# Mutating a minibinder against HPr

The starting design is a 93-residue minibinder that rests mainly on its second and third helices against the phosphocarrier protein HPr from Halobacteria.

Target sequence: MAAKSATVVVEHETGLHARPASMFVQTASKFETDISVRKAGGETEVDAKSSIAVLSLGVGPDEEIVITADGNDGEQAVERLVELVRNDFDLDT

Starting design: SDALARSLRRLARRDPEAVARFALMLYLTLYEAAVEIYGEEPGDDDPNLQEIHRFFYRNFGRNPAFKAALLRATEGLPPEQRRQSAGLVRRLQ

Computed backbone of the complex, before any changes:
Amino acid sequence: MAAKSATVVVEHETGLHARPASMFVQTASKFETDISVRKAGGETEVDAKSSIAVLSLGVGPDEEIVITADGNDGEQAVERLVELVRNDFDLDT
Amino acid sequence: SDALARSLRRLARRDPEAVARFALMLYLTLYEAAVEIYGEEPGDDDPNLQEIHRFFYRNFGRNPAFKAALLRATEGLPPEQRRQSAGLVRRLQ
Repeated sequence: MAAKSATVVVEHETGLHARPASMFVQTASKFETDISVRKAGGETEVDAKSSIAVLSLGVGPDEEIVITADGNDGEQAVERLVELVRNDFDLDT
Repeated sequence: SDALARSLRRLARRDPEAVARFALMLYLTLYEAAVEIYGEEPGDDDPNLQEIHRFFYRNFGRNPAFKAALLRATEGLPPEQRRQSAGLVRRLQ
């Protein structure tokens, strides 16, 4: 299957750090497919299932990220992560 | 990632204390996130905390300047954060 990719703005006041980063990584880890993430304006693409890698991106508030997933559940993975980010990491109430 | 490890190794040659502070910041960030998410302090087997330990052990576990810098960096931490990071500091000695 072709790779699925989406761009989303991180509006959370901490950016993609602390609780948002941990929730992002935990959600990505639920999928078997490889998932990567980068800043929209950057070249560095990291493993979305690694907390150290995601934190090292340094995504601040109101910055765009590009989420890419490959494999059988890639479309679902991208959609789920975009939903998480758009709901300001508030999906486990 | 390999790129992050290379960048940190370059930085460690001239500023090992900056690398040590980065390790502590990552560890404490994920420690606090775990408390918020799970409602309890994480154990030594927390996957995110283990990821940080493995990354810094693999890349700096035999680097005396880093080990010394790590001890110095902890001296500047508030007592609670020094306690929370003790497991990482001990394991990287």

In binder helix 2, L26, T29 and L30 gather around HPr L55, and Y38 hydrogen-bonds to HPr Q26. In binder helix 3, N48, E51 and F55 meet the HPr stretch from S50 to I52. All structures and binding outcomes here are computational estimates, and none has been measured.

## L26→F/H53→F

What do phenylalanines in helices 2 and 3 do?

The modelled interaction gets much stronger, making this variant the running best. L26 reached only HPr L55, whereas the broader ring covers HPr S51, I52 and L55. The pose shifts, moving binder L30 toward HPr S22 and Q26. Position 53 has no steady contact either way, but this variant cannot separate the two mutations.

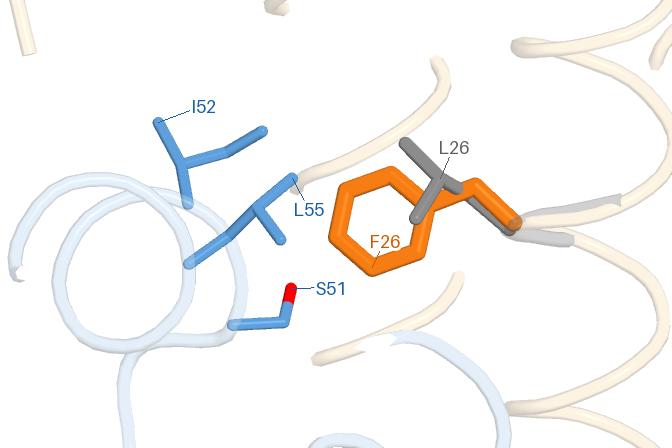
L26→F beside HPr S51, I52 and L55, with the old binder overlaid on the new pose (old side chain gray, new orange, target blue). These views use one predicted model apiece and draw its polar contacts as dashes; the text counts only contacts that most of the models share.

## S1→N

Does asparagine at the binder's first position matter?

It weakens the modelled interaction greatly. Serine only grazed HPr I52 and S56, while asparagine hydrogen-bonds to HPr S50. The binder shifts, and its L30 leaves HPr S22 and Q26, which may outweigh the new bond.

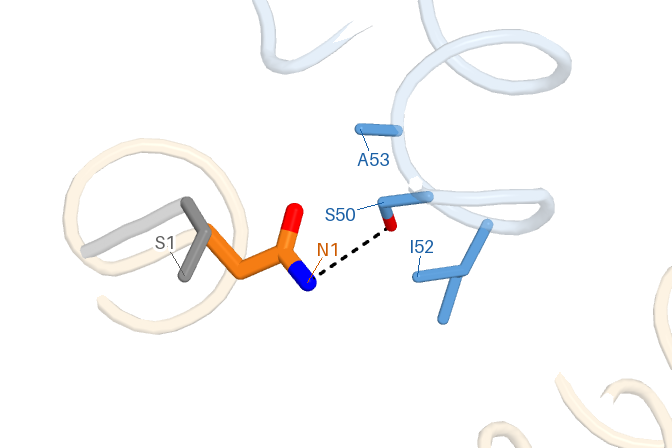
S1→N with HPr S50, I52 and A53, the old binder overlaid on the new pose.

## E36→A

What follows from trimming this helix 2 glutamate?

The modelled interaction stays about level, and the running best keeps E36. Alanine gives up a salt bridge to HPr R19 and packing against HPr M23. Either these contribute little, or new contacts from binder L4 and Y38 compensate.

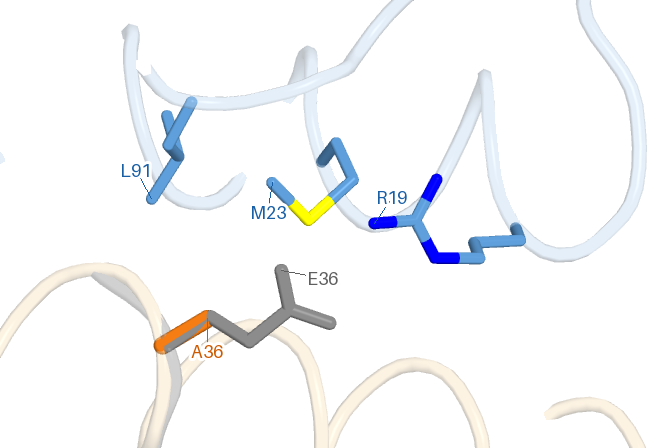
E36→A with HPr R19, M23 and L91.

## E51→K

How does a charge reversal in helix 3 fare?

The modelled interaction becomes far weaker. Glutamate hydrogen-bonded to HPr S50 and S51, including the latter's backbone, and lay against HPr I52. Lysine still touches HPr S50 but bonds to the backbone of HPr K49 instead. This site, where a target helix begins, probably needs a hydrogen-bond acceptor.

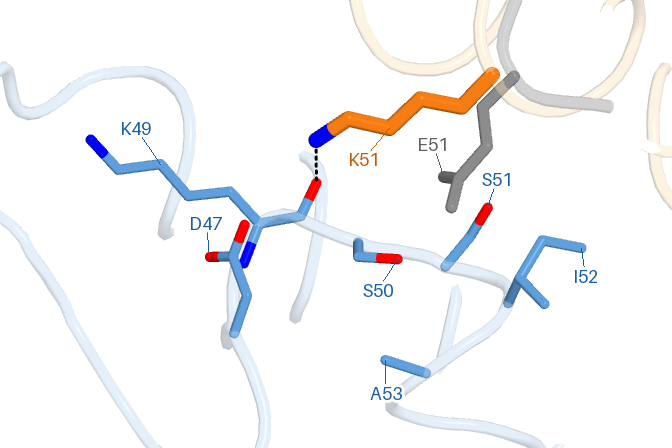
E51→K with HPr K49, S50, S51 and I52.

## F26→M

Can methionine stand in for the helix 2 phenylalanine?

No, the modelled interaction is much weaker. Methionine reaches HPr I52 and L55 but misses HPr S51, and the pose shifts, drawing binder L30 off HPr S22 and Q26. A rigid ring seems to hold this arrangement better than a flexible chain.

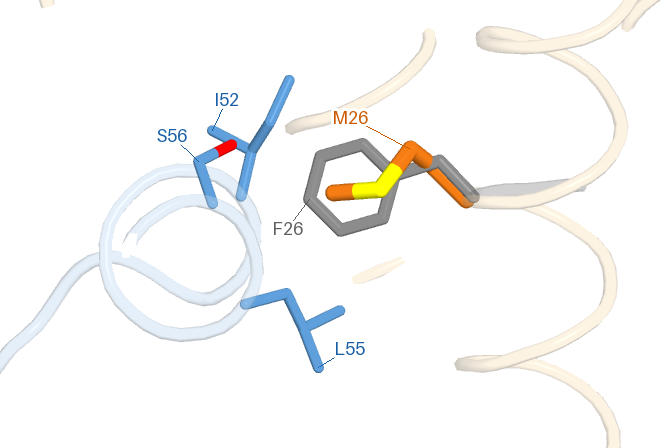
F26→M with HPr I52, L55 and S56, the old binder overlaid on the new pose.

## D46→N

What if the loop aspartate before helix 3 becomes an amide?

The modelled interaction strengthens, and N46 is carried forward. Aspartate only brushed HPr Q26. Asparagine hydrogen-bonds to it, perhaps because an amide can donate as well as accept. Binder N48 meanwhile switches from HPr Q26 to the backbone of HPr K49.

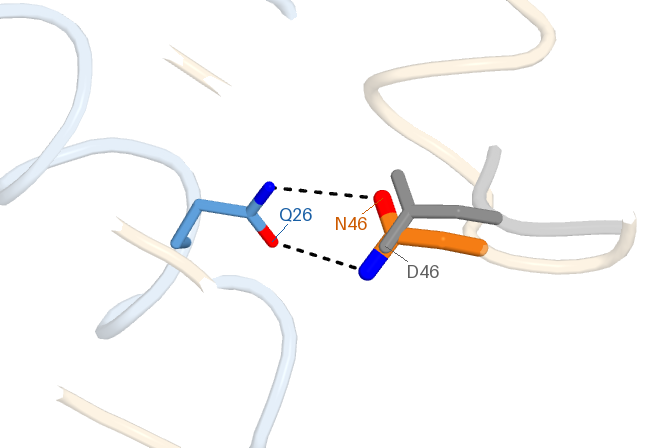
D46→N with HPr Q26.

## F53→H

Does restoring the original histidine in helix 3 change anything?

Yes, the modelled interaction gets weaker, so F53 stays. Neither residue touches the target steadily, so direct contacts do not explain this. Binder N48 returns from HPr K49 to HPr Q26, suggesting an indirect effect on how the helix sits.

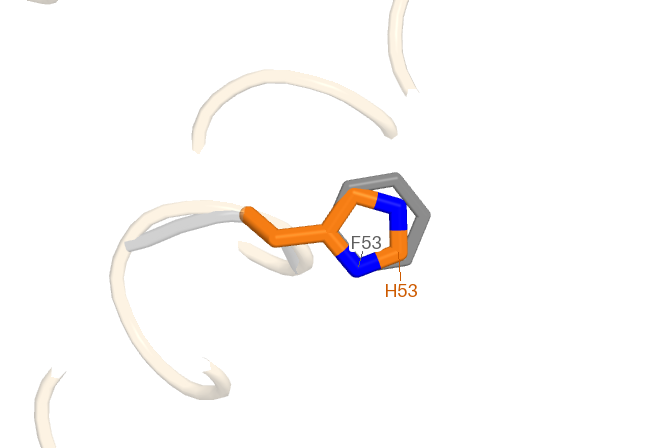
F53→H, with no target residue near enough to draw.

## A34→L

What comes of enlarging this helix 2 alanine?

A far weaker modelled interaction results. Leucine presses on HPr Q26, which alanine scarcely reached, while binder L30 loses its backbone hydrogen bond to that glutamine and binder A33 loses contact with it. The added bulk probably crowds its neighbours.

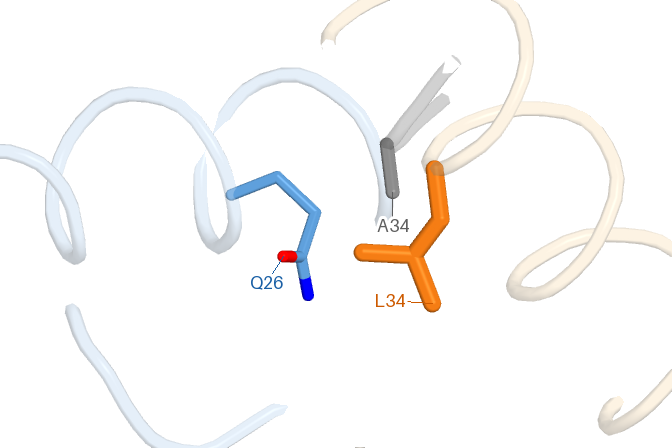
A34→L with HPr Q26.

## L30→M

How does an unbranched side chain do at this helix 2 position?

It makes the modelled interaction stronger, and M30 joins the running best. Leucine lay against HPr S22 and S51. Methionine lies along HPr S22, V25 and Q26, keeping the backbone hydrogen bond to the last. Its length and flexibility appear to suit the face of this target helix.

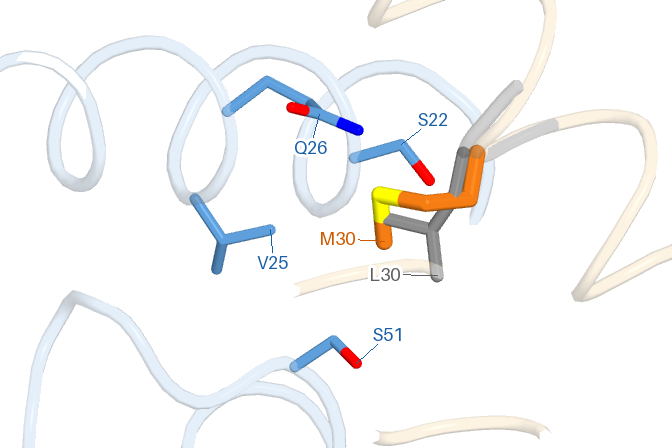
L30→M with HPr S22, V25, Q26 and S51.

## I37→V/Y38→F

What happens when helix 2 sheds a methyl and a hydroxyl?

The modelled interaction weakens. Valine keeps isoleucine's contacts with HPr M23, Q26 and K30 but falls short of HPr L91. Phenylalanine stays on HPr K30, like tyrosine, and adds HPr Q26. The shorter reach is a plausible cause, though neither mutation is tested alone.

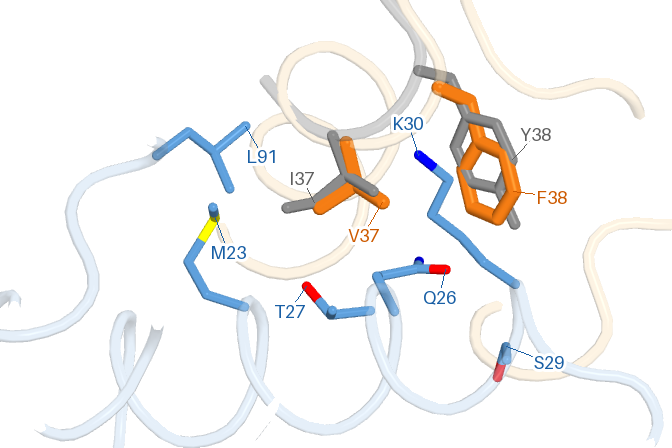
I37→V/Y38→F with HPr M23, Q26, K30 and L91.

## E36→W

How does tryptophan compare with the helix 2 glutamate?

It gives a weaker modelled interaction. The ring keeps contact with HPr M23 and reaches HPr D90 and T93, while the salt bridge to HPr R19 disappears. Alanine lost that bridge at no clear cost, so the likelier trouble is a bulky ring beside polar residues.

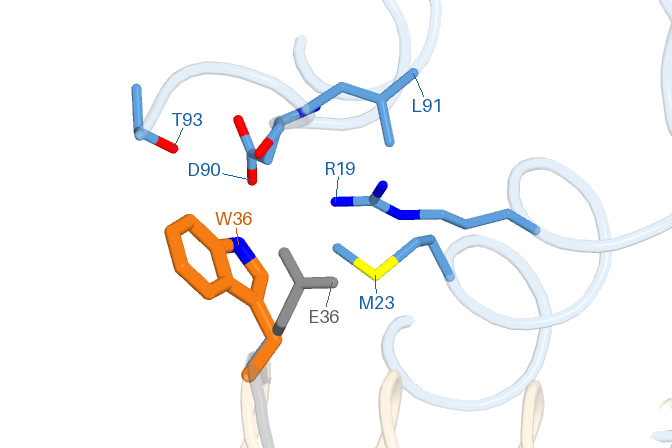
E36→W with HPr R19, M23, D90 and T93.

## F26→A/I37→L

What if helix 2 loses a ring and an isoleucine changes its branching?

The modelled interaction weakens sharply. Alanine gives up HPr S51 and I52 and only skims HPr L55. Leucine retains HPr Q26 but loses HPr M23, K30 and L91. Packing thins at both sites, so the loss cannot be assigned to either alone.

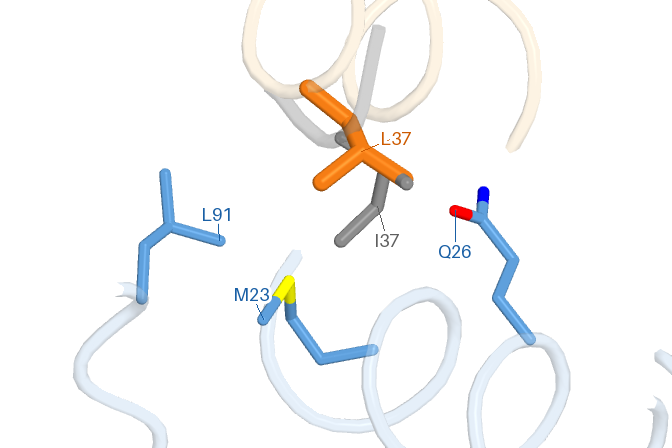
I37→L with HPr M23, Q26 and L91, the old binder overlaid on the new pose.

## Y38→V

Can valine replace the helix 2 tyrosine?

With valine the modelled interaction is far weaker. Tyrosine rested against HPr K30, whereas valine only grazes HPr Q26, and binder M30 and E51 each lose a hydrogen bond. Valine is probably too short to reach the target lysine.

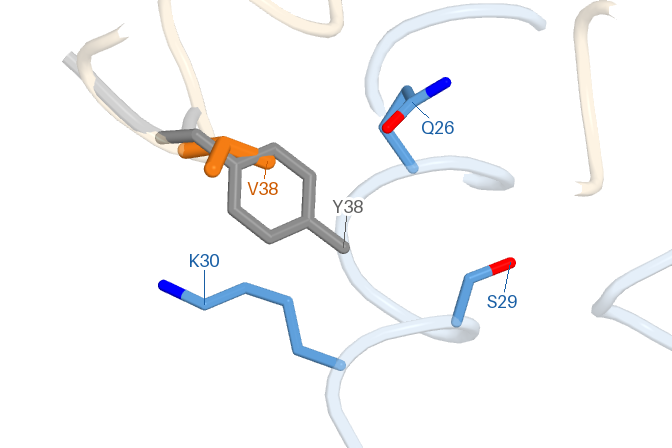
Y38→V with HPr Q26, S29 and K30.

## M30→K

What does lysine do in place of the helix 2 methionine?

The modelled interaction gets much weaker, and the variant cannot be placed reliably on the target, so its contacts are unknown. Methionine fitted against HPr S22, V25 and Q26, where burying a charge is probably costly.

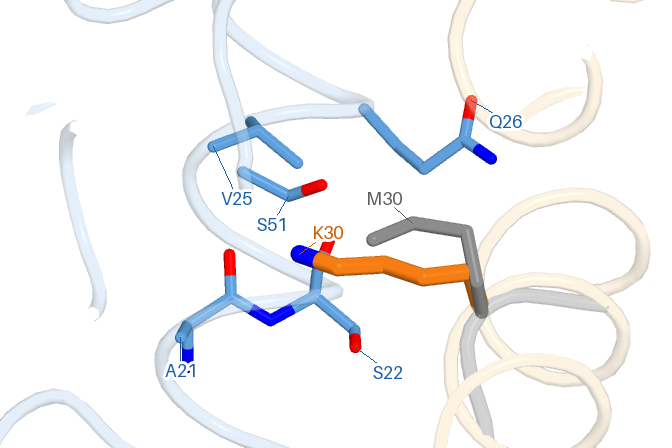
M30→K with HPr S22, V25 and Q26, the variant overlaid on the earlier pose.

## A33→L

How does leucine fare at this other helix 2 alanine?

The modelled interaction suffers a large drop. Leucine touches HPr S22 and M23, just as alanine did, but binder M30 loses HPr V25 and binder E36 loses HPr R19 and M23. The larger side chain may wedge the helices apart.

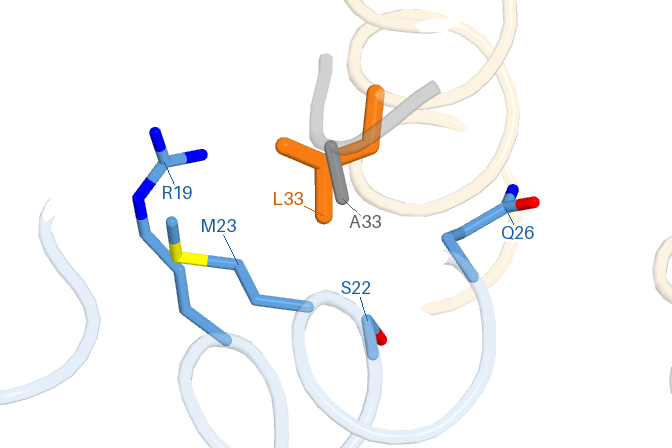
A33→L with HPr R19, S22, M23 and Q26.

## N48→T/E51→D

What comes of shortening two polar side chains in helix 3?

The modelled interaction ends up far weaker. Threonine trades hydrogen bonds with HPr S29 and K49 for ones with HPr Q26 and S51, and binder N46 loses its bond to HPr Q26. Aspartate keeps most of glutamate's contacts but misses the HPr S51 side chain. The network seems sensitive to reach, though either mutation could be responsible.

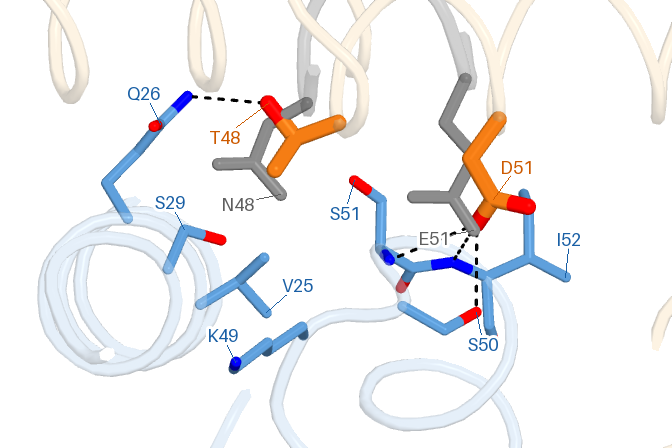
N48→T/E51→D with HPr Q26, S29, K49, S50 and S51.

## N48→D

What if the helix 3 asparagine keeps its shape but gains a charge?

The modelled interaction is greatly weakened. Asparagine lay against HPr V25 and Q26 and bonded to HPr S29 and the HPr K49 backbone. Aspartate bonds to HPr S22 and S51 instead, in a shifted pose. Losing the amide's hydrogen-bond donor may explain the move.

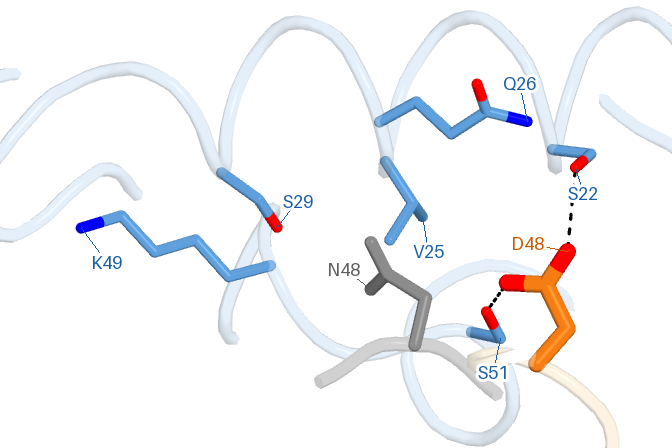
N48→D with HPr S22, S29, K49 and S51.

## Y38→I

How does isoleucine compare with the helix 2 tyrosine?

The modelled interaction gets weaker, though less severely than with valine. Isoleucine also loses HPr K30 and hardly meets HPr Q26, and the backbone hydrogen bond of binder M30 again disappears. Both results suggest that this position benefits from a ring's reach.

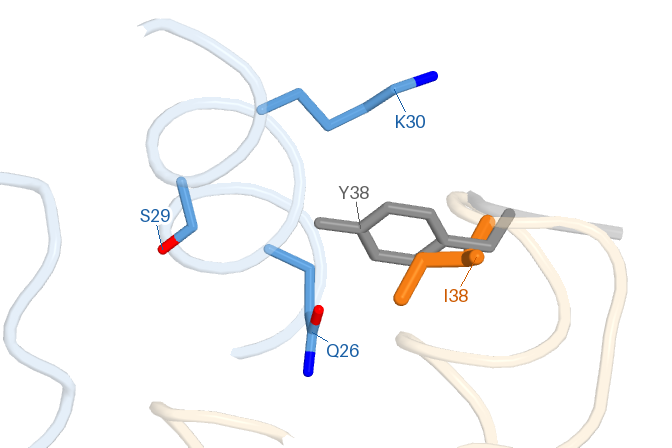
Y38→I with HPr Q26, S29 and K30.

## L26→F/L30→M/D46→N/H53→F

The best design overall carries these four mutations. Its interface is predicted with confidence, and its modelled interaction is far stronger than the starting design's.

Final design: SDALARSLRRLARRDPEAVARFALMFYLTMYEAAVEIYGEEPGDDNPNLQEIFRFFYRNFGRNPAFKAALLRATEGLPPEQRRQSAGLVRRLQ

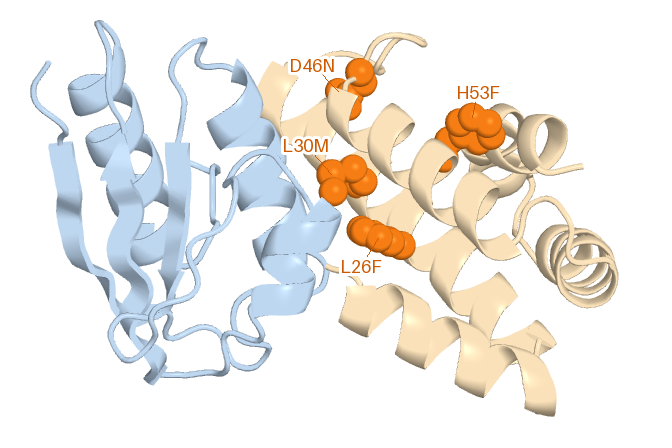
The final complex, with HPr pale blue, the binder pale orange and the mutated side chains as orange spheres.

On binder helix 2, the predictions favor an aromatic ring at 26 over HPr S51, I52 and L55, and a flexible, uncharged methionine at 30 along HPr S22, V25 and Q26. They favor small alanines at 33 and 34, and keeping I37 and Y38 against HPr K30. Binder position 36 tolerates alanine despite the lost salt bridge.

In the binder's loop and helix 3, they favor amides at 46 and 48 for HPr Q26, S29 and K49, glutamate at 51 for HPr S50 and S51, and phenylalanine over histidine at 53, even without steady contact. They argue against bulk at binder positions 33, 34 and 36, short branched residues at 38, lysine at 30 or 51, aspartate at 48 and asparagine at 1.